# Substitutions in a minibinder against a DCN1-like protein

The target, a DCN1-like protein: MYIIMLVLAWKLEAESMGFFTKEEWLKGMTSLQCDCTEKLQNKFDFLRSQLNDISSFKNIYRYAFDFARDKDQRSLDIDTAKSMLALLLGRTWPLFSVFYQYLEQSKYRVMNKDQWYNVLEFSRTVHADLSNYDEDGAWPVLLDEFVEWQKVRQTS

The starting binder, 65 residues long: SKSLLQKFAEGYNSAREKGEDAISYDEFKALMALFIRDEFGLDDDIDLESLTIDELVKLADEYEN

Predicted complex (target, then binder):
Amino acid sequence: MYIIMLVLAWKLEAESMGFFTKEEWLKGMTSLQCDCTEKLQNKFDFLRSQLNDISSFKNIYRYAFDFARDKDQRSLDIDTAKSMLALLLGRTWPLFSVFYQYLEQSKYRVMNKDQWYNVLEFSRTVHADLSNYDEDGAWPVLLDEFVEWQKVRQTS
Amino acid sequence: SKSLLQKFAEGYNSAREKGEDAISYDEFKALMALFIRDEFGLDDDIDLESLTIDELVKLADEYEN
């Protein structure tokens, strides 16, 4: 799952998955008051705590899209999106497992940035029973389709 | 499907092949070892520092299974 890798990359402002430039590394390690990689281990609890801050979590979640996507593509492939959603929302969002099942059988092969951002907003504002979902709202079509799919399953 | 750690290692190798100004191989290996120790609760008794990047990925895959 490696959540600490994502949080560290976010804190150090890394532009690319898989490496830190020497400049990013030096700046980030200085800001964490670490003078060697071994001391970074002592900061992992602090880094993990950022996930509990509502503002930081939103920033980490949004960062994850650009961090995980291929540089030559504007969207996440759907398998990467599912893995990252499990990592970020899997323990806290009651509907996560149902949404994951929806994605597995859906037509979507990618998730764009607008869809990615709106999944977080949906997870924070729409009730697990979907009672407050506004079908005429400004939700991406993917989420309209998820809600309809889930409602049909529940009335079967 | 590839783990996030495997994708991280592939990104590093690609950056080095392209001549990007990345952190050193030894620094990157040390960082991977820390991620693995944290994910699987490994202490200092297990020697990860002598492993290559590819060996670290393989070891992590074994712990996941």

The binder's first two helices meet a largely hydrophobic surface that includes target M5, F20, W25, F44 and F67. The loop between those helices runs beside target F19 to K22, while target M1 and Y2 form another part of the site.

All contacts and outcomes here come from structure prediction, and none has been measured in a binding experiment. Substitutions always refer to the binder, and each round starts from, and is compared with, the best design so far.

## Round 1: G11A+A22L+E64K

Problem: In the connecting loop, A22 rests on target F19. G11 in helix 1 grazes target M17 to F19, and E64 in helix 3 grazes target Y2. What does changing all three do?

Solution: The design ranks about the same and is set aside. A11 reaches target F20, and L22 meets target F20 and T21, but binder A15 and E20 leave target F19. Gains and losses may cancel.

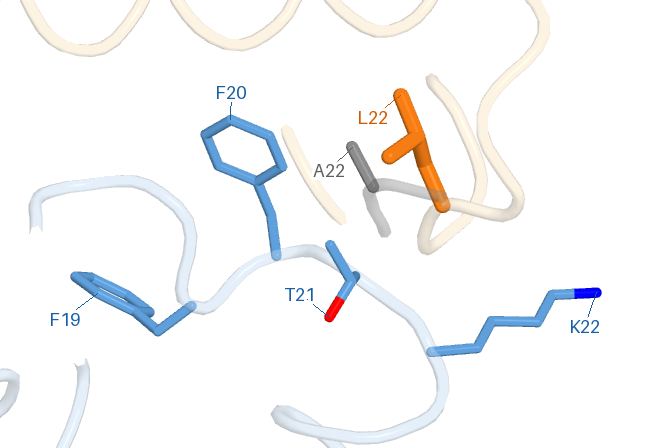
A22L beside target F19, F20, T21 and K22, with the old side chain gray, the new one orange and target residues blue. Dashes in these pictures mark polar contacts in a single prediction; the description keeps to bonds found in a majority of the models.

## Round 2: F8L+A15E+F40Y

Problem: In helix 1, F8 sits among target M5, M17, G18, F20 and F67, and A15 touches target F19. F40 in helix 2 lies against target Y2. How do their replacements fare?

Solution: They rank far worse. E15 forms a salt bridge with target K71 and Y40 a hydrogen bond with target Y2, but binder L8 falls short of target F20 and F67. The lost aromatic packing probably outweighs the polar gains.

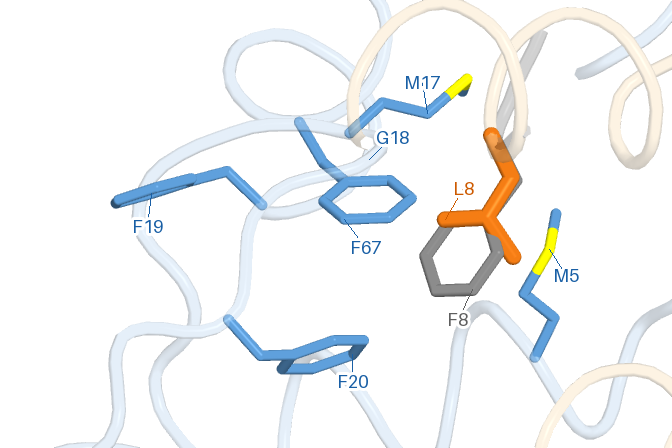
F8L among target M5, M17, G18, F20 and F67.

## Round 3: L4E+D38S+E64P

Problem: L4 in helix 1 touches target M5, M17 and M84. D38 in helix 2 meets target I4 and F44 and pairs with target R48, while E64 skims target Y2. What follows from redistributing these charges?

Solution: The result ranks worse. E4 only brushes target M5, S38 trades the salt bridge for a hydrogen bond, and P64 has no lasting partner. A carboxylate likely suits the nonpolar methionines poorly.

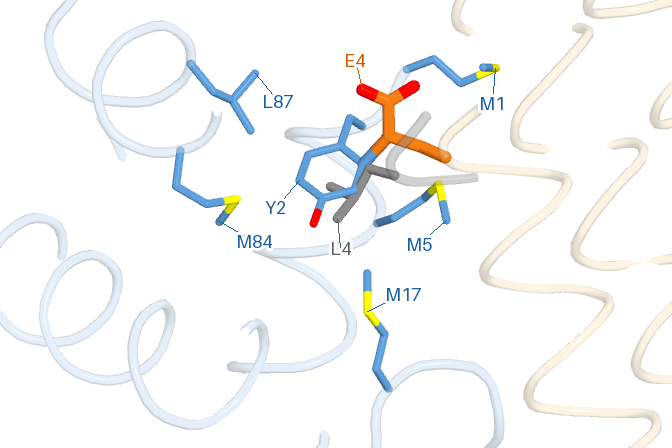
L4E near target M5, M17 and M84.

## Round 4: L4R+L5R+E20R

Problem: L4 lies against the target's methionines, neighbouring L5 against target Y2, and loop residue E20 against target F19. How does arginine do in all three places?

Solution: It ranks far worse, and the binder cannot be placed reliably, leaving no contacts to interpret. Long, charged side chains plausibly disrupt the hydrophobic start of helix 1.

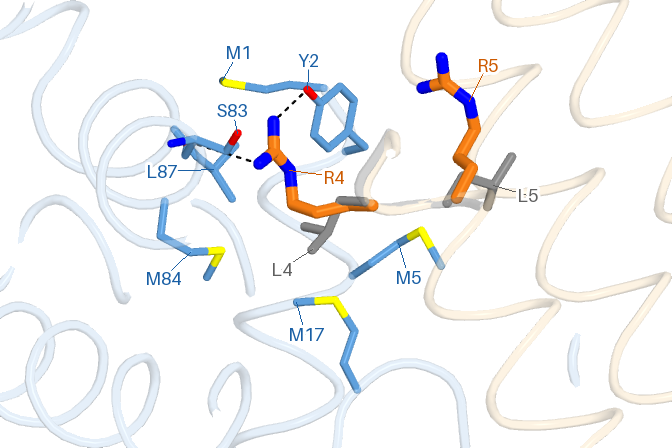
L4R+L5R with target Y2, M5, M17 and M84.

## Round 5: K7V+F35M+F40H

Problem: K7 in helix 1 touches target M17 and hydrogen-bonds to target T80. In helix 2, F35 contacts target I4, M5, L8 and F44, and F40 contacts target Y2. What happens with smaller side chains?

Solution: The design ranks better, and all three substitutions carry forward. V7 retains target M17, M35 exchanges target L8 for Y2, and H40 hydrogen-bonds to that tyrosine. Binder S3 and L4 also reach it. Flexible methionine and polar histidine may accommodate the tyrosine more comfortably, though no substitution is tested alone.

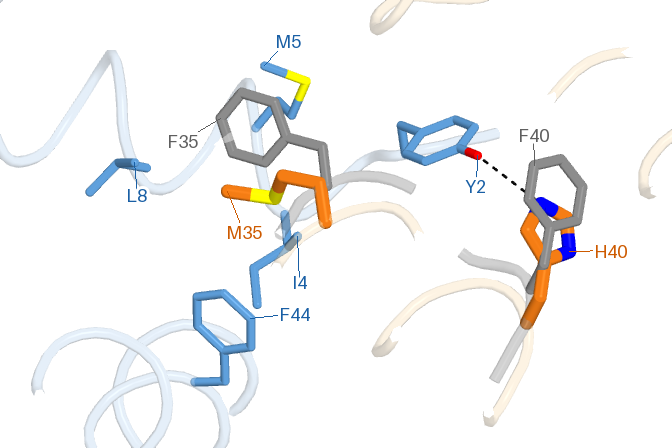
F35M+F40H beside target Y2, I4, M5, L8 and F44.

## Round 6: Y12H+A22I+E64D

Problem: Y12 in helix 1 shares a backbone hydrogen bond with target G18. A22 now only skims target F19 to K22, as E64 does target Y2. How does this combination compare?

Solution: It ranks better and becomes the best design so far. H12 keeps the backbone bond, I22 settles against target F19 and F20, and D64 hydrogen-bonds to target Y2. Both the fuller loop packing and the new polar contact could contribute.

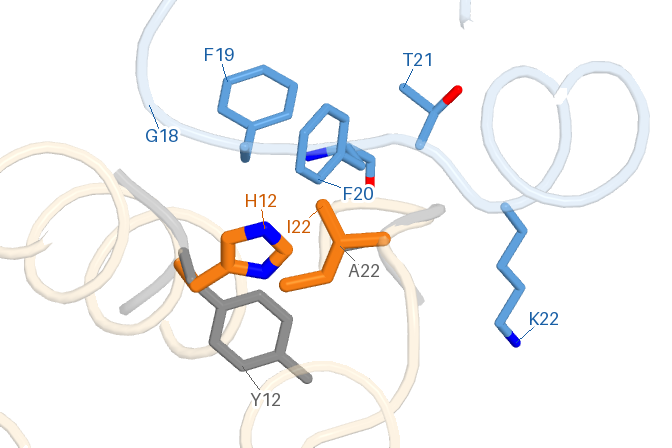
Y12H+A22I alongside target G18 to K22.

## Round 7: G11M+M35V+E39L

Problem: G11 grazes target G18 and F19, and M35 spans target Y2, I4, M5 and F44. E39 in helix 2 hydrogen-bonds to the backbone of target Y2. What do these nonpolar replacements bring?

Solution: The ranking is far worse. M11 reaches target M17 and G18, but V35 misses target F44, and binder L4 leaves target M5 and L6. L39 has no side-chain oxygen to accept the hydrogen bond, a likely part of the cost.

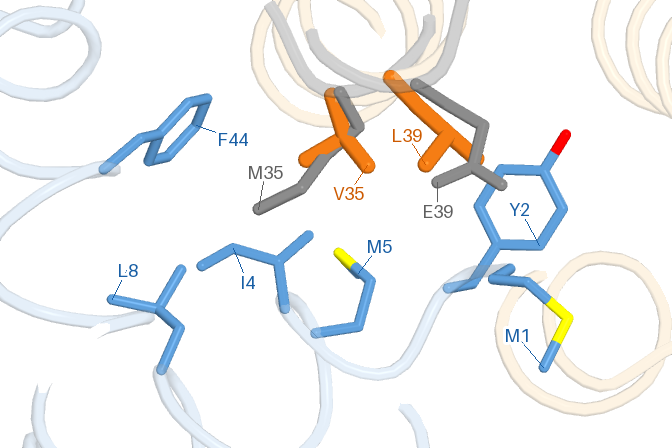
M35V+E39L near target Y2, I4, M5 and F44.

## Round 8: S3M+F8W+L34S

Problem: S3, just before helix 1, touches target Y2, and F8 nestles against target F19, F20 and F67. L34 in helix 2 covers target T37, Q41 and F44. What if the first two grow and the last shrinks?

Solution: This version ranks far worse. M3 disengages, W8 adds target A9 and M17, and S34 hydrogen-bonds to target Q41 but loses target T37. Binder E39 also loses its bond to the target backbone. The bulkier ring may shift the binder, or serine may cover too little surface.

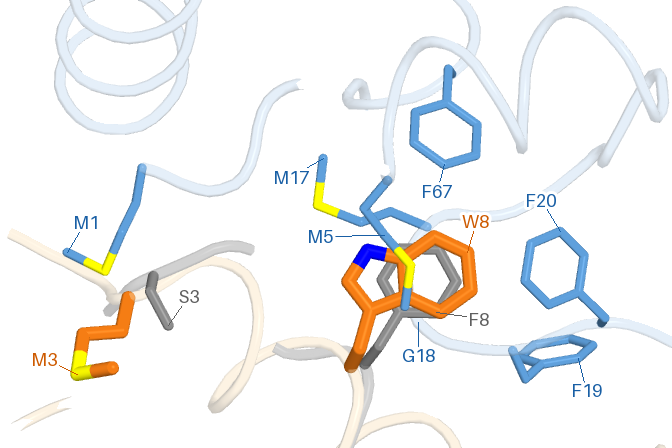
S3M+F8W with target M1, M5, M17, F20 and F67.

## Round 9: S3V+I36L+E39L

Problem: S3 leans on target Y2, I36 in helix 2 brushes it, and E39 bonds to its backbone. How does a more hydrophobic surround fare?

Solution: Far worse is how it ranks. V3 and L36 make no consistent contact, L39 touches the tyrosine without bonding, and binder H40 loses its hydrogen bond too. As in round 7, this target residue seems to need polar partners.

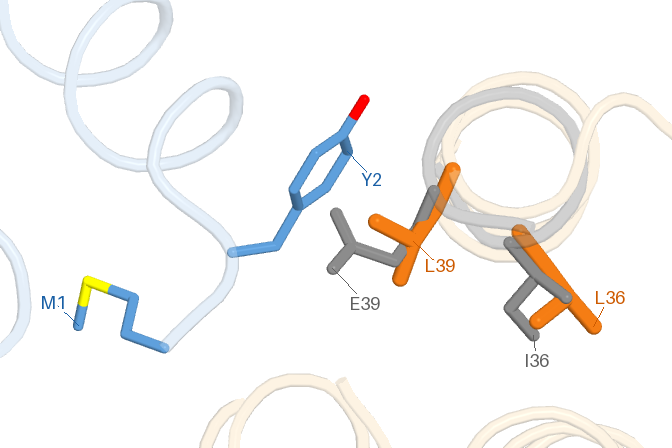
I36L+E39L beside target M1 and Y2.

## Round 10: L4F+E27N+D64E

Problem: L4 contacts target M5, L6 and M17. E27 in helix 2 hydrogen-bonds to target W25, and D64 to target Y2. What comes of resizing them?

Solution: The design ranks worse. F4 adds target Y2, but E64 and binder E39 lose their bonds to that residue, and N27 switches to target T37. The added ring may crowd the tyrosine's polar partners.

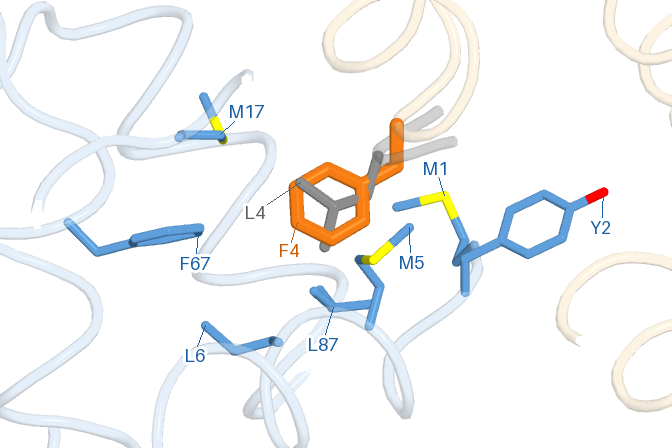
L4F among target Y2, M5, L6 and M17.

## Round 11: D21E+I36K+E39D

Problem: Loop residue D21 holds target K22 through a backbone hydrogen bond and a salt bridge. I36 skims target Y2, whose backbone bonds to E39. What happens when the acids swap lengths and a lysine arrives?

Solution: The variant ranks far worse, with no dependable binding arrangement, so contacts cannot explain it. D39 might be too short to reach the target backbone, or K36 might draw that acid away.

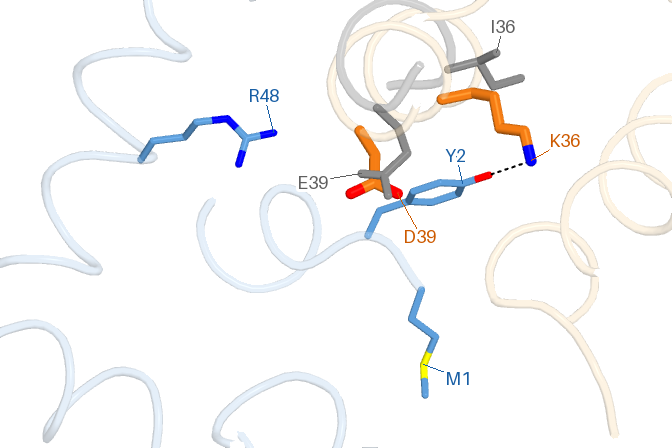
I36K+E39D with target M1, Y2 and R48.

## Round 12: L5Y+H12Y+I23L

Problem: L5 touches target Y2, and H12 bonds to target G18. Loop residue I23 pairs backbones with target F20 and lies against target F20 and W25. How do two tyrosines and a leucine compare?

Solution: Together they rank far worse. Y12 and L23 preserve the old contacts, while Y5 only grazes target Y2, and binder S3, L4 and L31 lose some packing. These modest shifts do not clearly explain so large a drop.

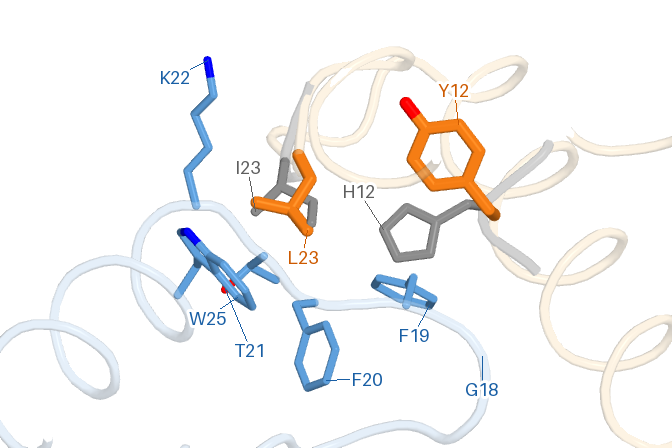
H12Y+I23L near target G18, F20 and W25.

## Round 13: L31Y+E39H+D64A

Problem: L31 in helix 2 sits among target M5, L8, F20 and W25, while E39 and D64 hydrogen-bond to target Y2. What follows when the leucine grows and both acids are replaced?

Solution: A far worse ranking results. Y31 keeps the same neighbours, but neither H39 nor A64 bonds to target Y2, and binder M35 leaves target Y2 and I4. Loosening around the tyrosine is a plausible cause, although Y31 may also fit awkwardly.

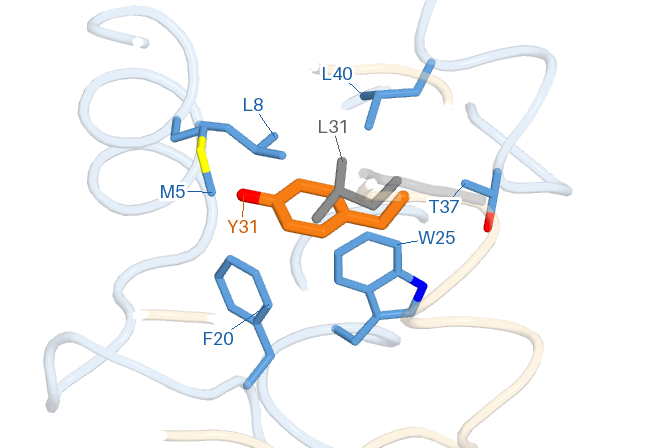
L31Y among target M5, L8, F20 and W25.

## Round 14: L4V+L5R+F8W

Problem: L4 meets target M5, L6 and M17, L5 meets target Y2, and F8 reaches target F20 and F67. What does reshaping this face of helix 1 do?

Solution: The binder ranks far worse. W8 adds target M17 and R5 stays on target Y2, but V4 disengages. As in the other F8W round, binder E39 loses its hydrogen bond. Valine may be too short, and tryptophan evidently does not rescue the combination.

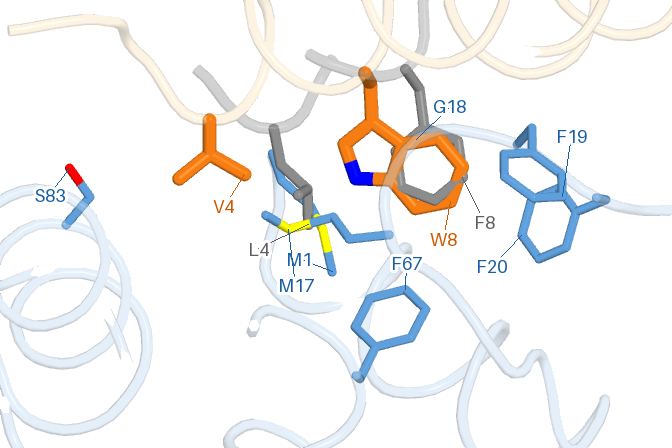
L4V+F8W with target M17, F19, F20 and F67.

## Round 15: L4Y+F8M+H12I

Problem: L4 rests on target M5, L6 and M17, F8 on the target's aromatic cluster, and H12 bonds to target G18. What if position 4 carries a ring and the other two do not?

Solution: That arrangement ranks far worse. Y4 trades target L6 for M1, M8 loses target F19, F20 and F67, and I12 drops the backbone bond. Together with round 2, this suggests that position 8 needs a ring to engage the cluster.

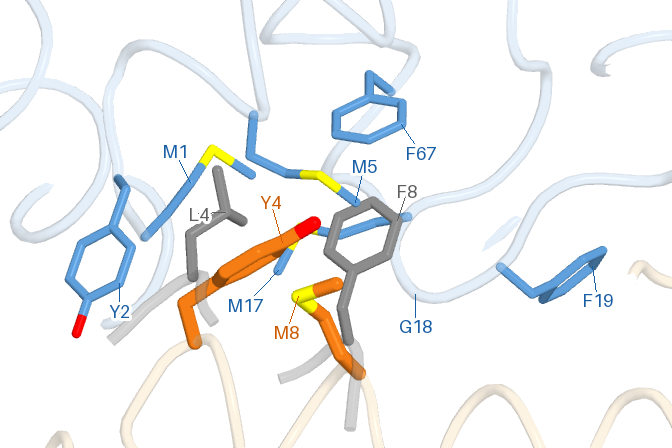
L4Y+F8M beside target M1, M5, M17, F19 and F67.

## Round 16: H12N+D21L+I23Y

Problem: H12, D21 and I23 form backbone hydrogen bonds with target G18, K22 and F20, respectively, and D21 adds a salt bridge. How much do their side chains matter?

Solution: The design ranks far worse, although those backbone bonds all survive. L21 gives up the salt bridge and packing with target K22, while Y23 still meets target F20 and W25. Lost charge pairing or the bulkier tyrosine could be responsible.

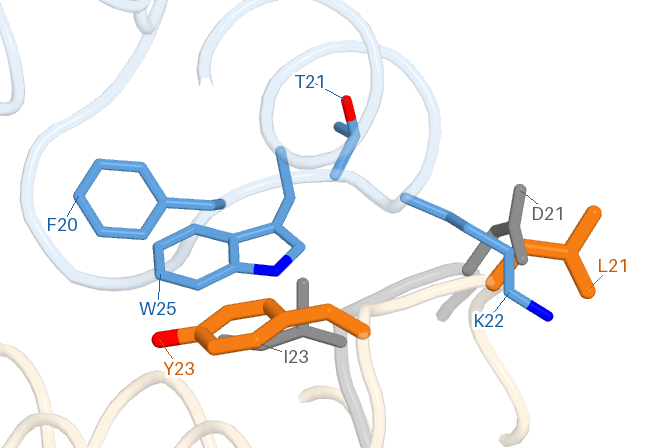
D21L+I23Y alongside target F20, T21, K22 and W25.

## Round 17: H12N+M35F+D64F

Problem: H12 bonds to target G18, M35 spans target Y2, I4, M5 and F44, and D64 bonds to target Y2. How do an asparagine and two phenylalanines fare?

Solution: They rank far worse. N12 keeps the backbone bond, F35 returns to target L8 at the expense of target Y2, and F64 finds no stable partner. Reduced contact with the tyrosine may again matter, though H12N, shared with round 16, could also contribute.

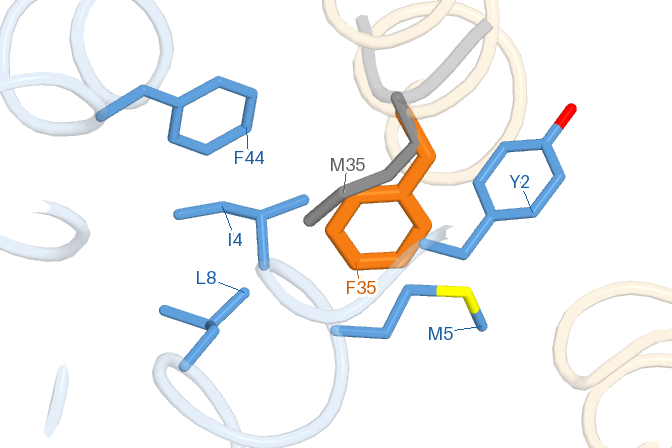
M35F near target Y2, I4, M5, L8 and F44.

## The final design

The overall best comes from round 6. It carries K7V+Y12H+A22I+F35M+F40H+E64D and ranks far better than the start, with a confidently predicted interface.

Its sequence: SKSLLQVFAEGHNSAREKGEDIISYDEFKALMALMIRDEHGLDDDIDLESLTIDELVKLADEYDN

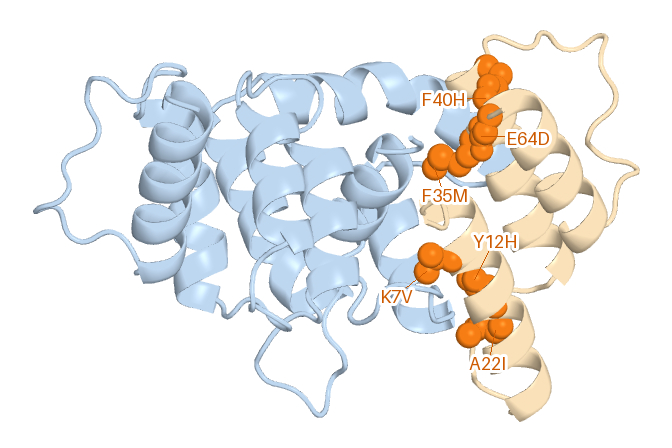
The final complex, with the target pale blue, the binder pale orange and side chains that differ from the start as orange spheres.

## What this target wants

Because substitutions always come in groups, preferences at single positions are inferences. The predictions favor a hydrophobic centre: binder F8 against target F20 and F67, L4 by the target's methionines, I23 and L31 against target F20 and W25, and L34 and flexible M35 against target F44. Binder V7 and I22 add nonpolar contact with target M17 and F19, respectively.

Around that centre, they favor well-placed polar groups. Binder E39 bonds to the backbone of target Y2, and binder H40 and D64 also hydrogen-bond to that residue. Binder D21 and D38 pair with target K22 and R48, while the backbone at binder positions 12, 21 and 23 follows the target loop.

The predictions argue against charge at binder position 4, against replacing F8 with either an aliphatic side chain or tryptophan, and against giving up E39 or the salt bridges. Extra contacts alone are a poor guide, especially when they come at the expense of the hydrogen bonds to target Y2.